Substitutions in a nanobody designed against a CENP-V/GFA domain-containing protein

Target sequence, from Pseudomonadota: MTEYLRGSCLCGGVEYQADKGTVHSASHCYCTMCQKQHGAASGTYANVASAGFSFVKGAGLVTEFHSSDHGRRGFCKVCGSTLTWRSTQSPDRIAITLGTMEPEYDGPVQRELHTDTKPRWLPTA

Starting nanobody (VHH) sequence: EVQLVESGGGVVQPGRSLRLSCAASGFTDKGYIDHWVRQAPGKGLEWIGWINVFGYTYYNPSLKSLVTISRDDSTNTLYLQMNSLRAEDTAIYYCARDDLFSIWYELDYWGKGTLVTVSS

The site centres on target residues Lys20 to His24 and a stretch, mostly loop, from Tyr105 to Arg111, with Glu3, Asn47 to Ala49 and Arg93 alongside. The binder meets this surface mainly through CDR2 and CDR3. Numbering runs sequentially along each chain and follows no antibody scheme.

All structures and outcomes here are computed, and none has been measured in a laboratory. Each variant is made from and compared with the template, meaning the best design up to that point.

1. With Ser102 to Asp in place, the binder is predicted to underperform the template. Ser102, in CDR3, only grazes target Arg111. A carboxylate might be expected to pair with that arginine, but the variant cannot be placed reliably on the target, and the contacts do not explain the loss. Serine stays.

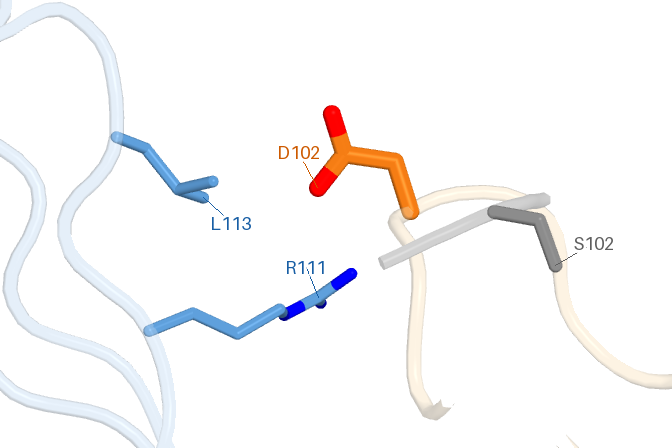
Ser102 to Asp, laid onto the template's pose, with the old side chain in gray, the new one in orange and target Arg111 and Leu113 in blue. Throughout, dashed lines are the polar contacts of just the one model drawn; the description keeps to bonds found in a majority of the models.

2. For Tyr58 to Asn, the computed result is that binding deteriorates. In the template, this CDR2 tyrosine rests against target Thr22. The variant has no dependable binding geometry, but the shorter, polar asparagine probably cannot cover the threonine as a flat ring does. The template is unchanged.

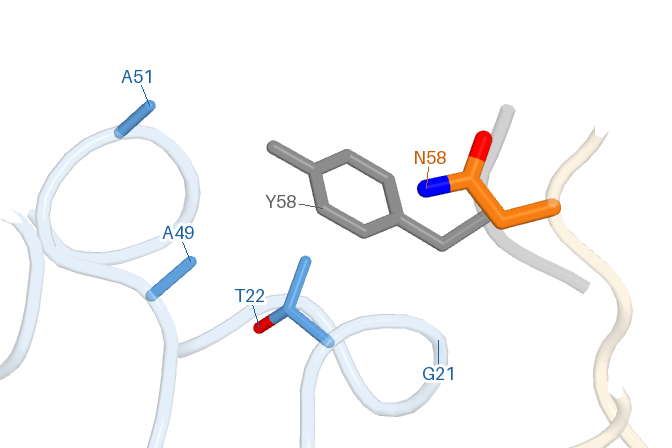
Tyr58 to Asn, shown with target Gly21, Thr22, Ala49 and Ala51.

3. Applied together, Phe54 to Gln and Phe101 to Arg are predicted to be highly detrimental to binding. Phe54, in CDR2, touches target Lys20, Val23, Tyr105, Asp106 and Gly107, bridging the two main parts of the site, while Phe101, in CDR3, leans on target Arg111. The variant's placement is uncertain. Loss of the bridging ring is a plausible cause, although the two effects cannot be separated here. Neither substitution is kept.

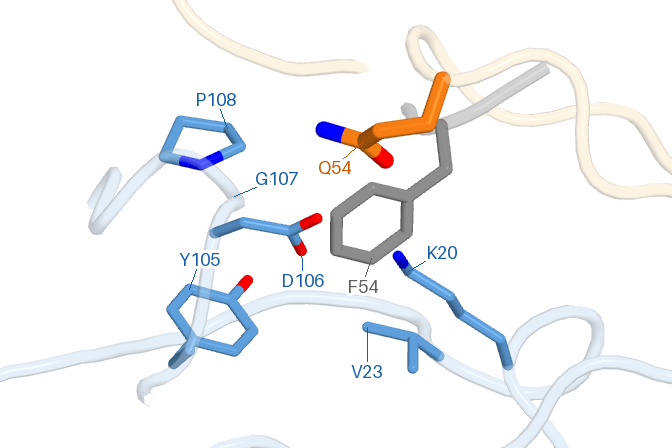
Phe54 to Gln, laid onto the template's pose, with target Lys20, Val23 and Tyr105 through Pro108.

4. Under Phe54 to Ile combined with Trp104 to Ser, the modelled affinity moves sharply downward. Besides the Phe54 ring, this pair removes a CDR3 indole that lies against target His24, Asn47, Val48, Ala49 and Arg93. No trustworthy complex emerges. Isoleucine is hydrophobic but branched, and serine is small, so the variant presumably lacks flat packing surface at both positions. It is set aside.

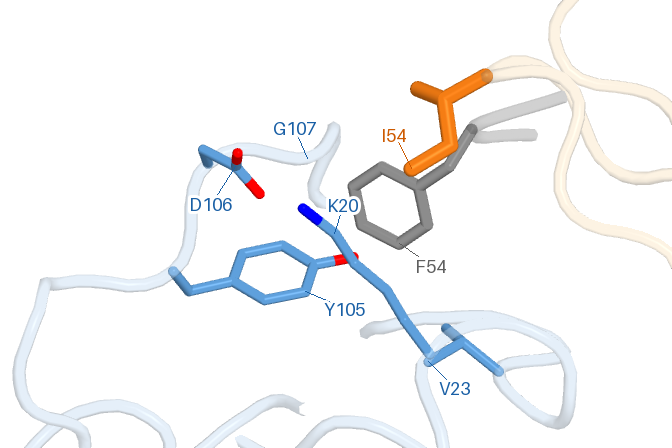
Phe54 to Ile, laid onto the template's pose, with target Lys20, Val23 and Tyr105 through Gly107.

5. Phe101 to Trp, when compared with the template, produces looser predicted binding. The phenylalanine contacts only target Arg111, and where the tryptophan would sit is unclear. Indole often stacks well on arginine, so the result may mean that the larger rigid ring fits poorly at this point in CDR3. The template stands.

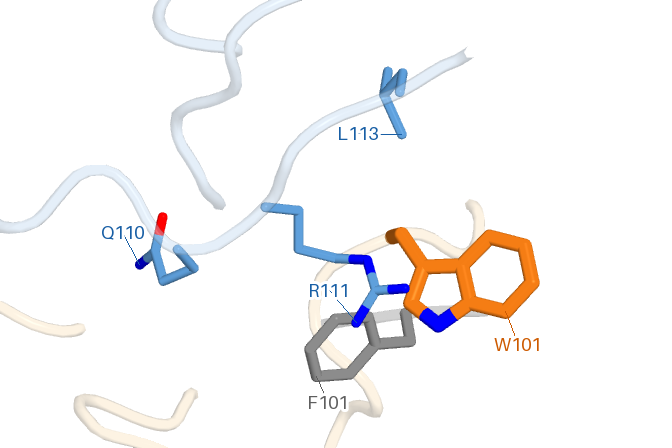
Phe101 to Trp, shown with target Gln110, Arg111 and Leu113.

6. With Asn52 to Leu in place, the binder is expected to fall far short of the template. Asn52, in CDR2, hydrogen-bonds to the backbone of target Lys20, Gly21 and Val23. Leucine is similar in size, but its side chain can neither donate nor accept a hydrogen bond. It would probably leave those backbone groups covered without partners, which may be why no well-defined complex results. Asparagine is retained.

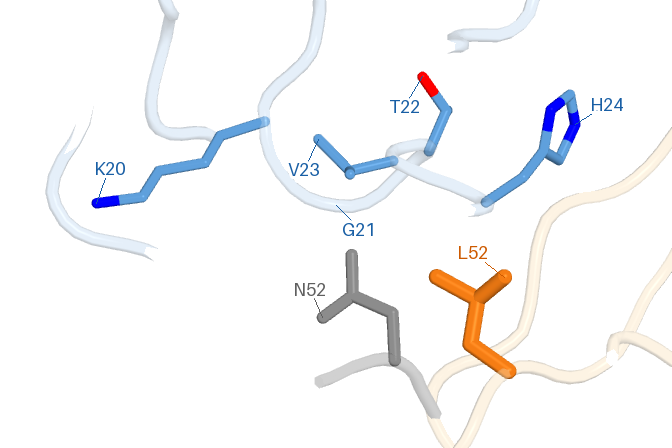
Asn52 to Leu, shown with target Lys20 through His24.

7. For Trp104 to Ser alone, the prediction is that binding deteriorates. Serine has little with which to replace the broad contact around target His24, Ala49 and Arg93, and the variant is not docked with confidence. The loss is smaller than in variant 4, which suggests that Phe54 to Ile carries a cost of its own there. Tryptophan stays.

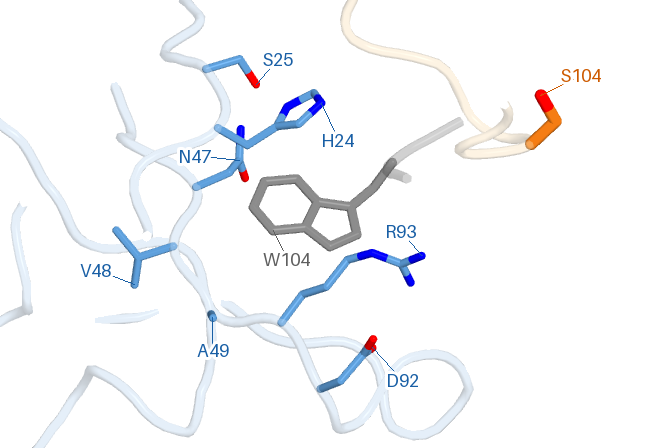
Trp104 to Ser, laid onto the template's pose, with target residues including His24, Asn47, Ala49 and Arg93.

8. Applied to this binder, Tyr56 to Val is predicted to be detrimental to binding. This CDR2 tyrosine hydrogen-bonds to target Glu3 and lies against both Glu3 and Lys20. The new contacts cannot be assigned, but valine has no hydroxyl for the carboxylate and probably too little reach to cover the lysine. The substitution is dropped.

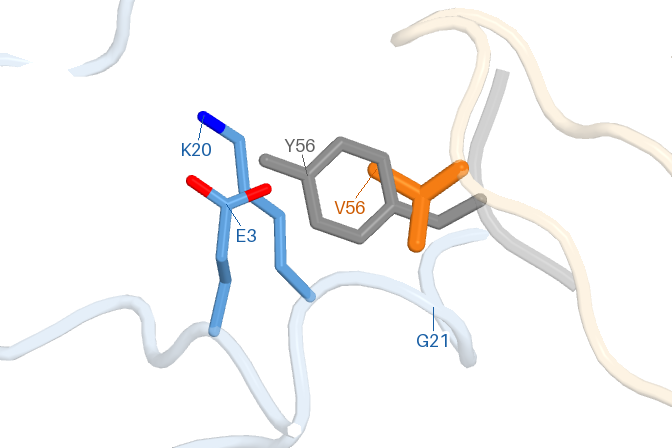
Tyr56 to Val, shown with target Glu3, Lys20 and Gly21.

9. Under Val53 to Tyr, the computed affinity moves upward. Valine at this CDR2 position touches only target Pro108, whereas tyrosine covers both Gly107 and Pro108. Aromatic rings sit well against proline and the exposed backbone of glycine, which probably accounts for the gain. Elsewhere, binder Phe101 loses its packing against target Arg111. This variant becomes the template.

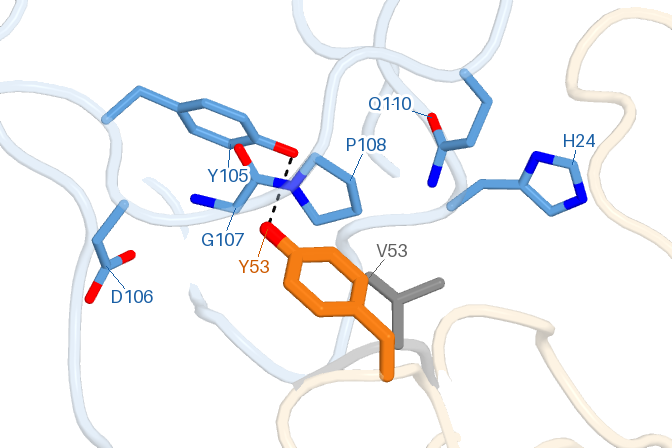
Val53 to Tyr, shown with target His24, Tyr105 through Pro108, and Gln110.

10. Asn52 to Ser, when compared with the new template, produces much looser modelled binding. Here Asn52 hydrogen-bonds to the backbone of target Lys20 and Val23, while the serine variant finds no convincing position on the target. Serine is polar but shorter. Taken with the leucine result, this suggests that the position needs both the reach and the bonding groups of the amide, so asparagine remains.

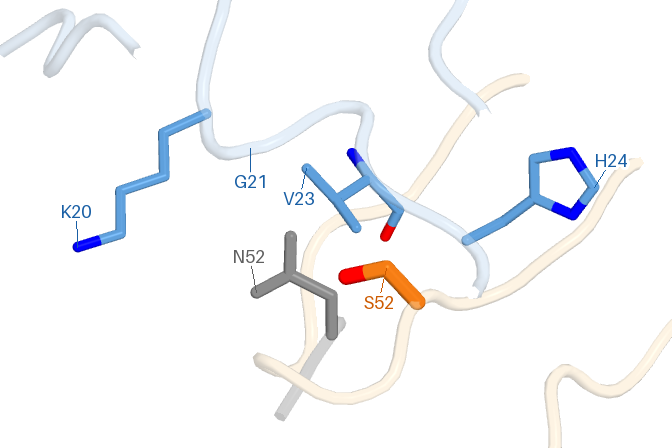
Asn52 to Ser, shown with target Lys20, Gly21, Val23 and His24.

11. With Tyr53 to Trp in place, the binder is predicted to underperform the template by a wide margin. The tyrosine's contact with target Gly107 and Pro108 gives way to an uncertain arrangement. Since tyrosine outranks both valine and tryptophan, the space appears to suit a single ring, with the fused indole perhaps too wide. Tyrosine is kept.

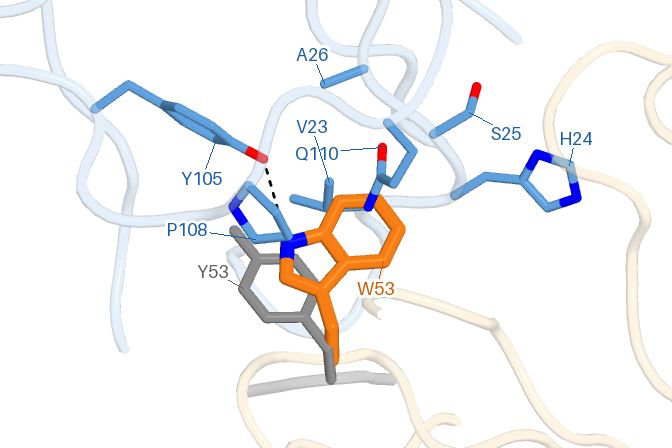
Tyr53 to Trp, shown with target Val23 through Ala26, Tyr105, Pro108 and Gln110.

12. For Trp104 to Tyr, the computed result is that binding deteriorates severely. In this template the indole contacts target His24, Ala49 and Arg93, and the variant yields no reliable geometry for comparison. With both serine and tyrosine disfavored, the position seems to depend on the size and shape of the indole, beyond aromatic character alone. The template is unchanged.

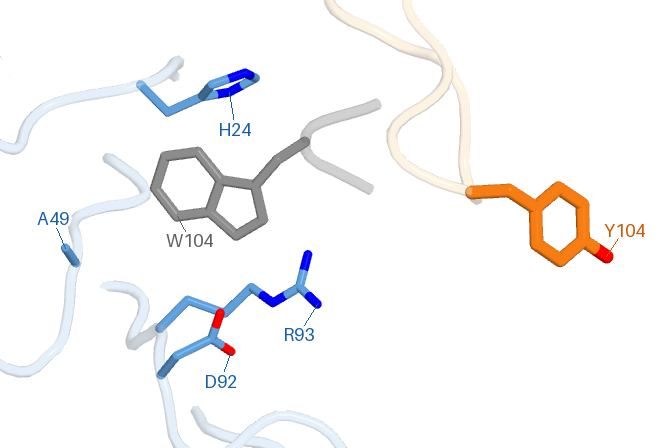
Trp104 to Tyr, laid onto the template's pose, with target His24, Ala49, Asp92 and Arg93.

13. Applied together, Gly31 to Asn and Phe101 to Arg are predicted to be highly beneficial for binding. Gly31, in CDR1, scarcely reaches target Gln110, whereas asparagine sits against Pro108 and Gln110. Arg101, like the phenylalanine it replaces, makes only marginal contact with target Arg111. Binder Tyr53 gains target His24, Ser25 and Gln110 while leaving Gly107, and binder Tyr56 loses a contact with target Gly21. The added packing around positions 31 and 53 may explain the gain, but neither substitution is tested alone, so the credit belongs to the pair. Both enter the template.

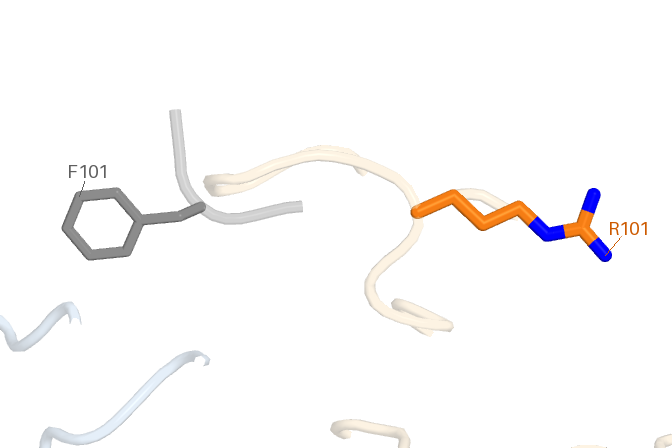
Phe101 to Arg, with the previous binder laid onto the variant's pose and no target residue close enough to be drawn.

14. Under Phe54 to Pro, the predicted affinity moves steeply downward. The phenylalanine still spans target Lys20, Val23 and Tyr105 through Gly107, and the variant lacks a credible binding mode. Proline offers much less surface and restricts the backbone, so it may also distort CDR2 around binder Asn52 and Tyr53. Phenylalanine stays.

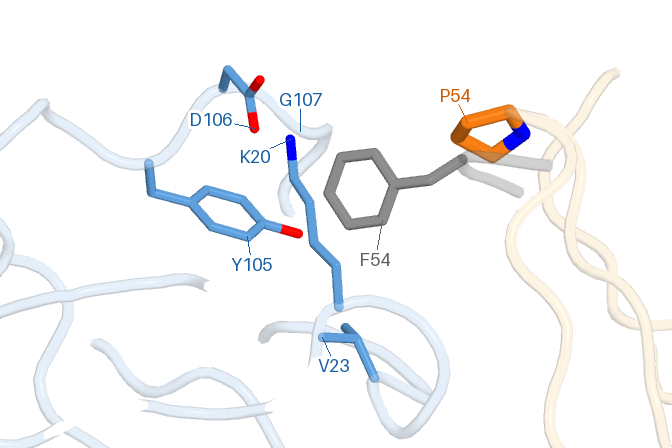
Phe54 to Pro, laid onto the template's pose, with target Lys20, Val23 and Tyr105 through Gly107.

15. Asp98 to Glu, when compared with the template, produces tighter predicted binding. Both acids hydrogen-bond from CDR3 to target His24, but glutamate also packs against it, plausibly because of its extra methylene. Binder Trp104 gains contacts with target Ser25, Ser27 and Arg111. In exchange, binder Asn31 leaves target Pro108, and binder Tyr53 leaves target His24 and Ser25. Glu98 is carried into the template.

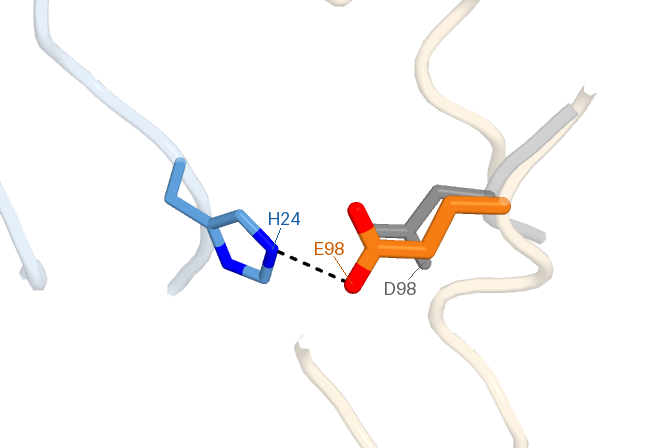
Asp98 to Glu, shown with target His24.

16. With Glu98 to Gln in place, the binder is expected to underperform the template. Glutamine preserves both the hydrogen bond and the packing with target His24, so the missing negative charge is a likely cause. Changes elsewhere may also matter: binder Tyr56 loses its hydrogen bond to target Glu3, and binder Trp104 loses target His24 and Ser25. Binder Tyr53 gains contacts with target Val23 and Ser25 and a hydrogen bond to target Tyr105, apparently without making up the difference. Glutamate is retained.

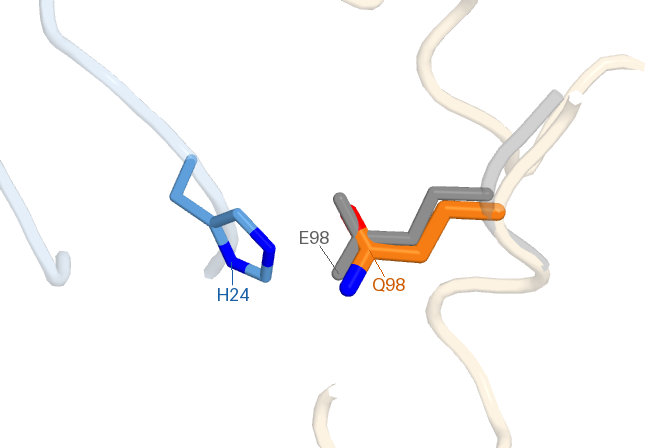
Glu98 to Gln, shown with target His24.

17. For Leu100 to Asn, the prediction is that binding deteriorates greatly. The CDR3 leucine rests on target Gln110, which asparagine only brushes. Binder Asn31 also trades target Gln110 for Pro108, and binder Trp104 loses target Ser25 and Ser27, although binder Tyr53 gains target Val23 and His24. Despite its polar tip, Gln110 seems better served here by a nonpolar neighbor than by another amide. The substitution is not kept.

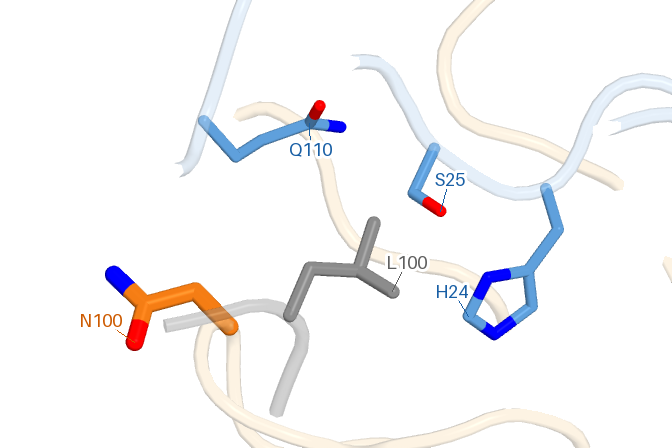
Leu100 to Asn, shown with target His24, Ser25 and Gln110.

The best design overall is variant 15, which is predicted to bind far better than the starting nanobody. It carries Gly31 to Asn, Val53 to Tyr, Asp98 to Glu and Phe101 to Arg.

Final sequence: EVQLVESGGGVVQPGRSLRLSCAASGFTDKNYIDHWVRQAPGKGLEWIGWINYFGYTYYNPSLKSLVTISRDDSTNTLYLQMNSLRAEDTAIYYCAREDLRSIWYELDYWGKGTLVTVSS

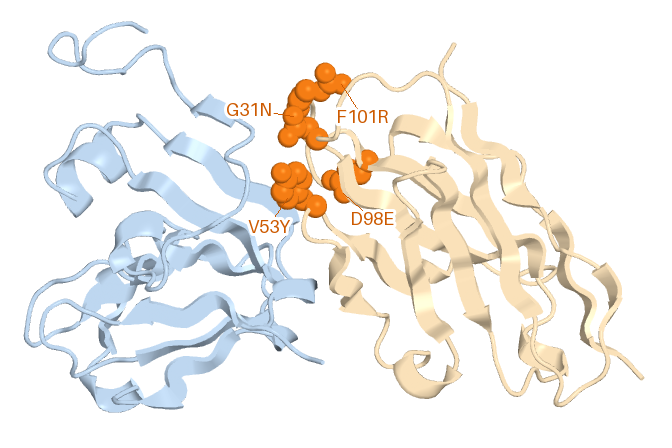
The whole final complex, with the target in pale blue, the binder in pale orange and the side chains that differ from the start as orange spheres.

Against this target, the predictions favor a CDR2 that surrounds one polar anchor with aromatic rings. The anchor is Asn52, which bonds to the backbone of target Lys20, Gly21 and Val23. Binder Phe54 bridges that segment and the target loop beginning at Tyr105, while binder Tyr53 covers target Gly107 and Pro108. Tyrosines are also preferred at 56, facing target Glu3 and Lys20, and at 58, facing target Thr22. Binder Ile33, Trp50 and Tyr105 all touch target His24, but no variant tests them.

In CDR3, the predictions favor a long acidic side chain at 98 for target His24, leucine at 100 for target Gln110, and tryptophan at 104 for target His24, Ser25, Ser27 and Arg111. Serine is preferred to aspartate at 102, where the final design makes a backbone hydrogen bond with target Arg111. Binder Asn31 and Arg101 are favored as a pair, although only Asn31 makes appreciable contact. The modelled results argue against replacing the amide at 52, giving up the native rings at 54, 56, 58 or 104, placing tryptophan at 53 or 101, neutralizing 98, or putting a polar amide at 100.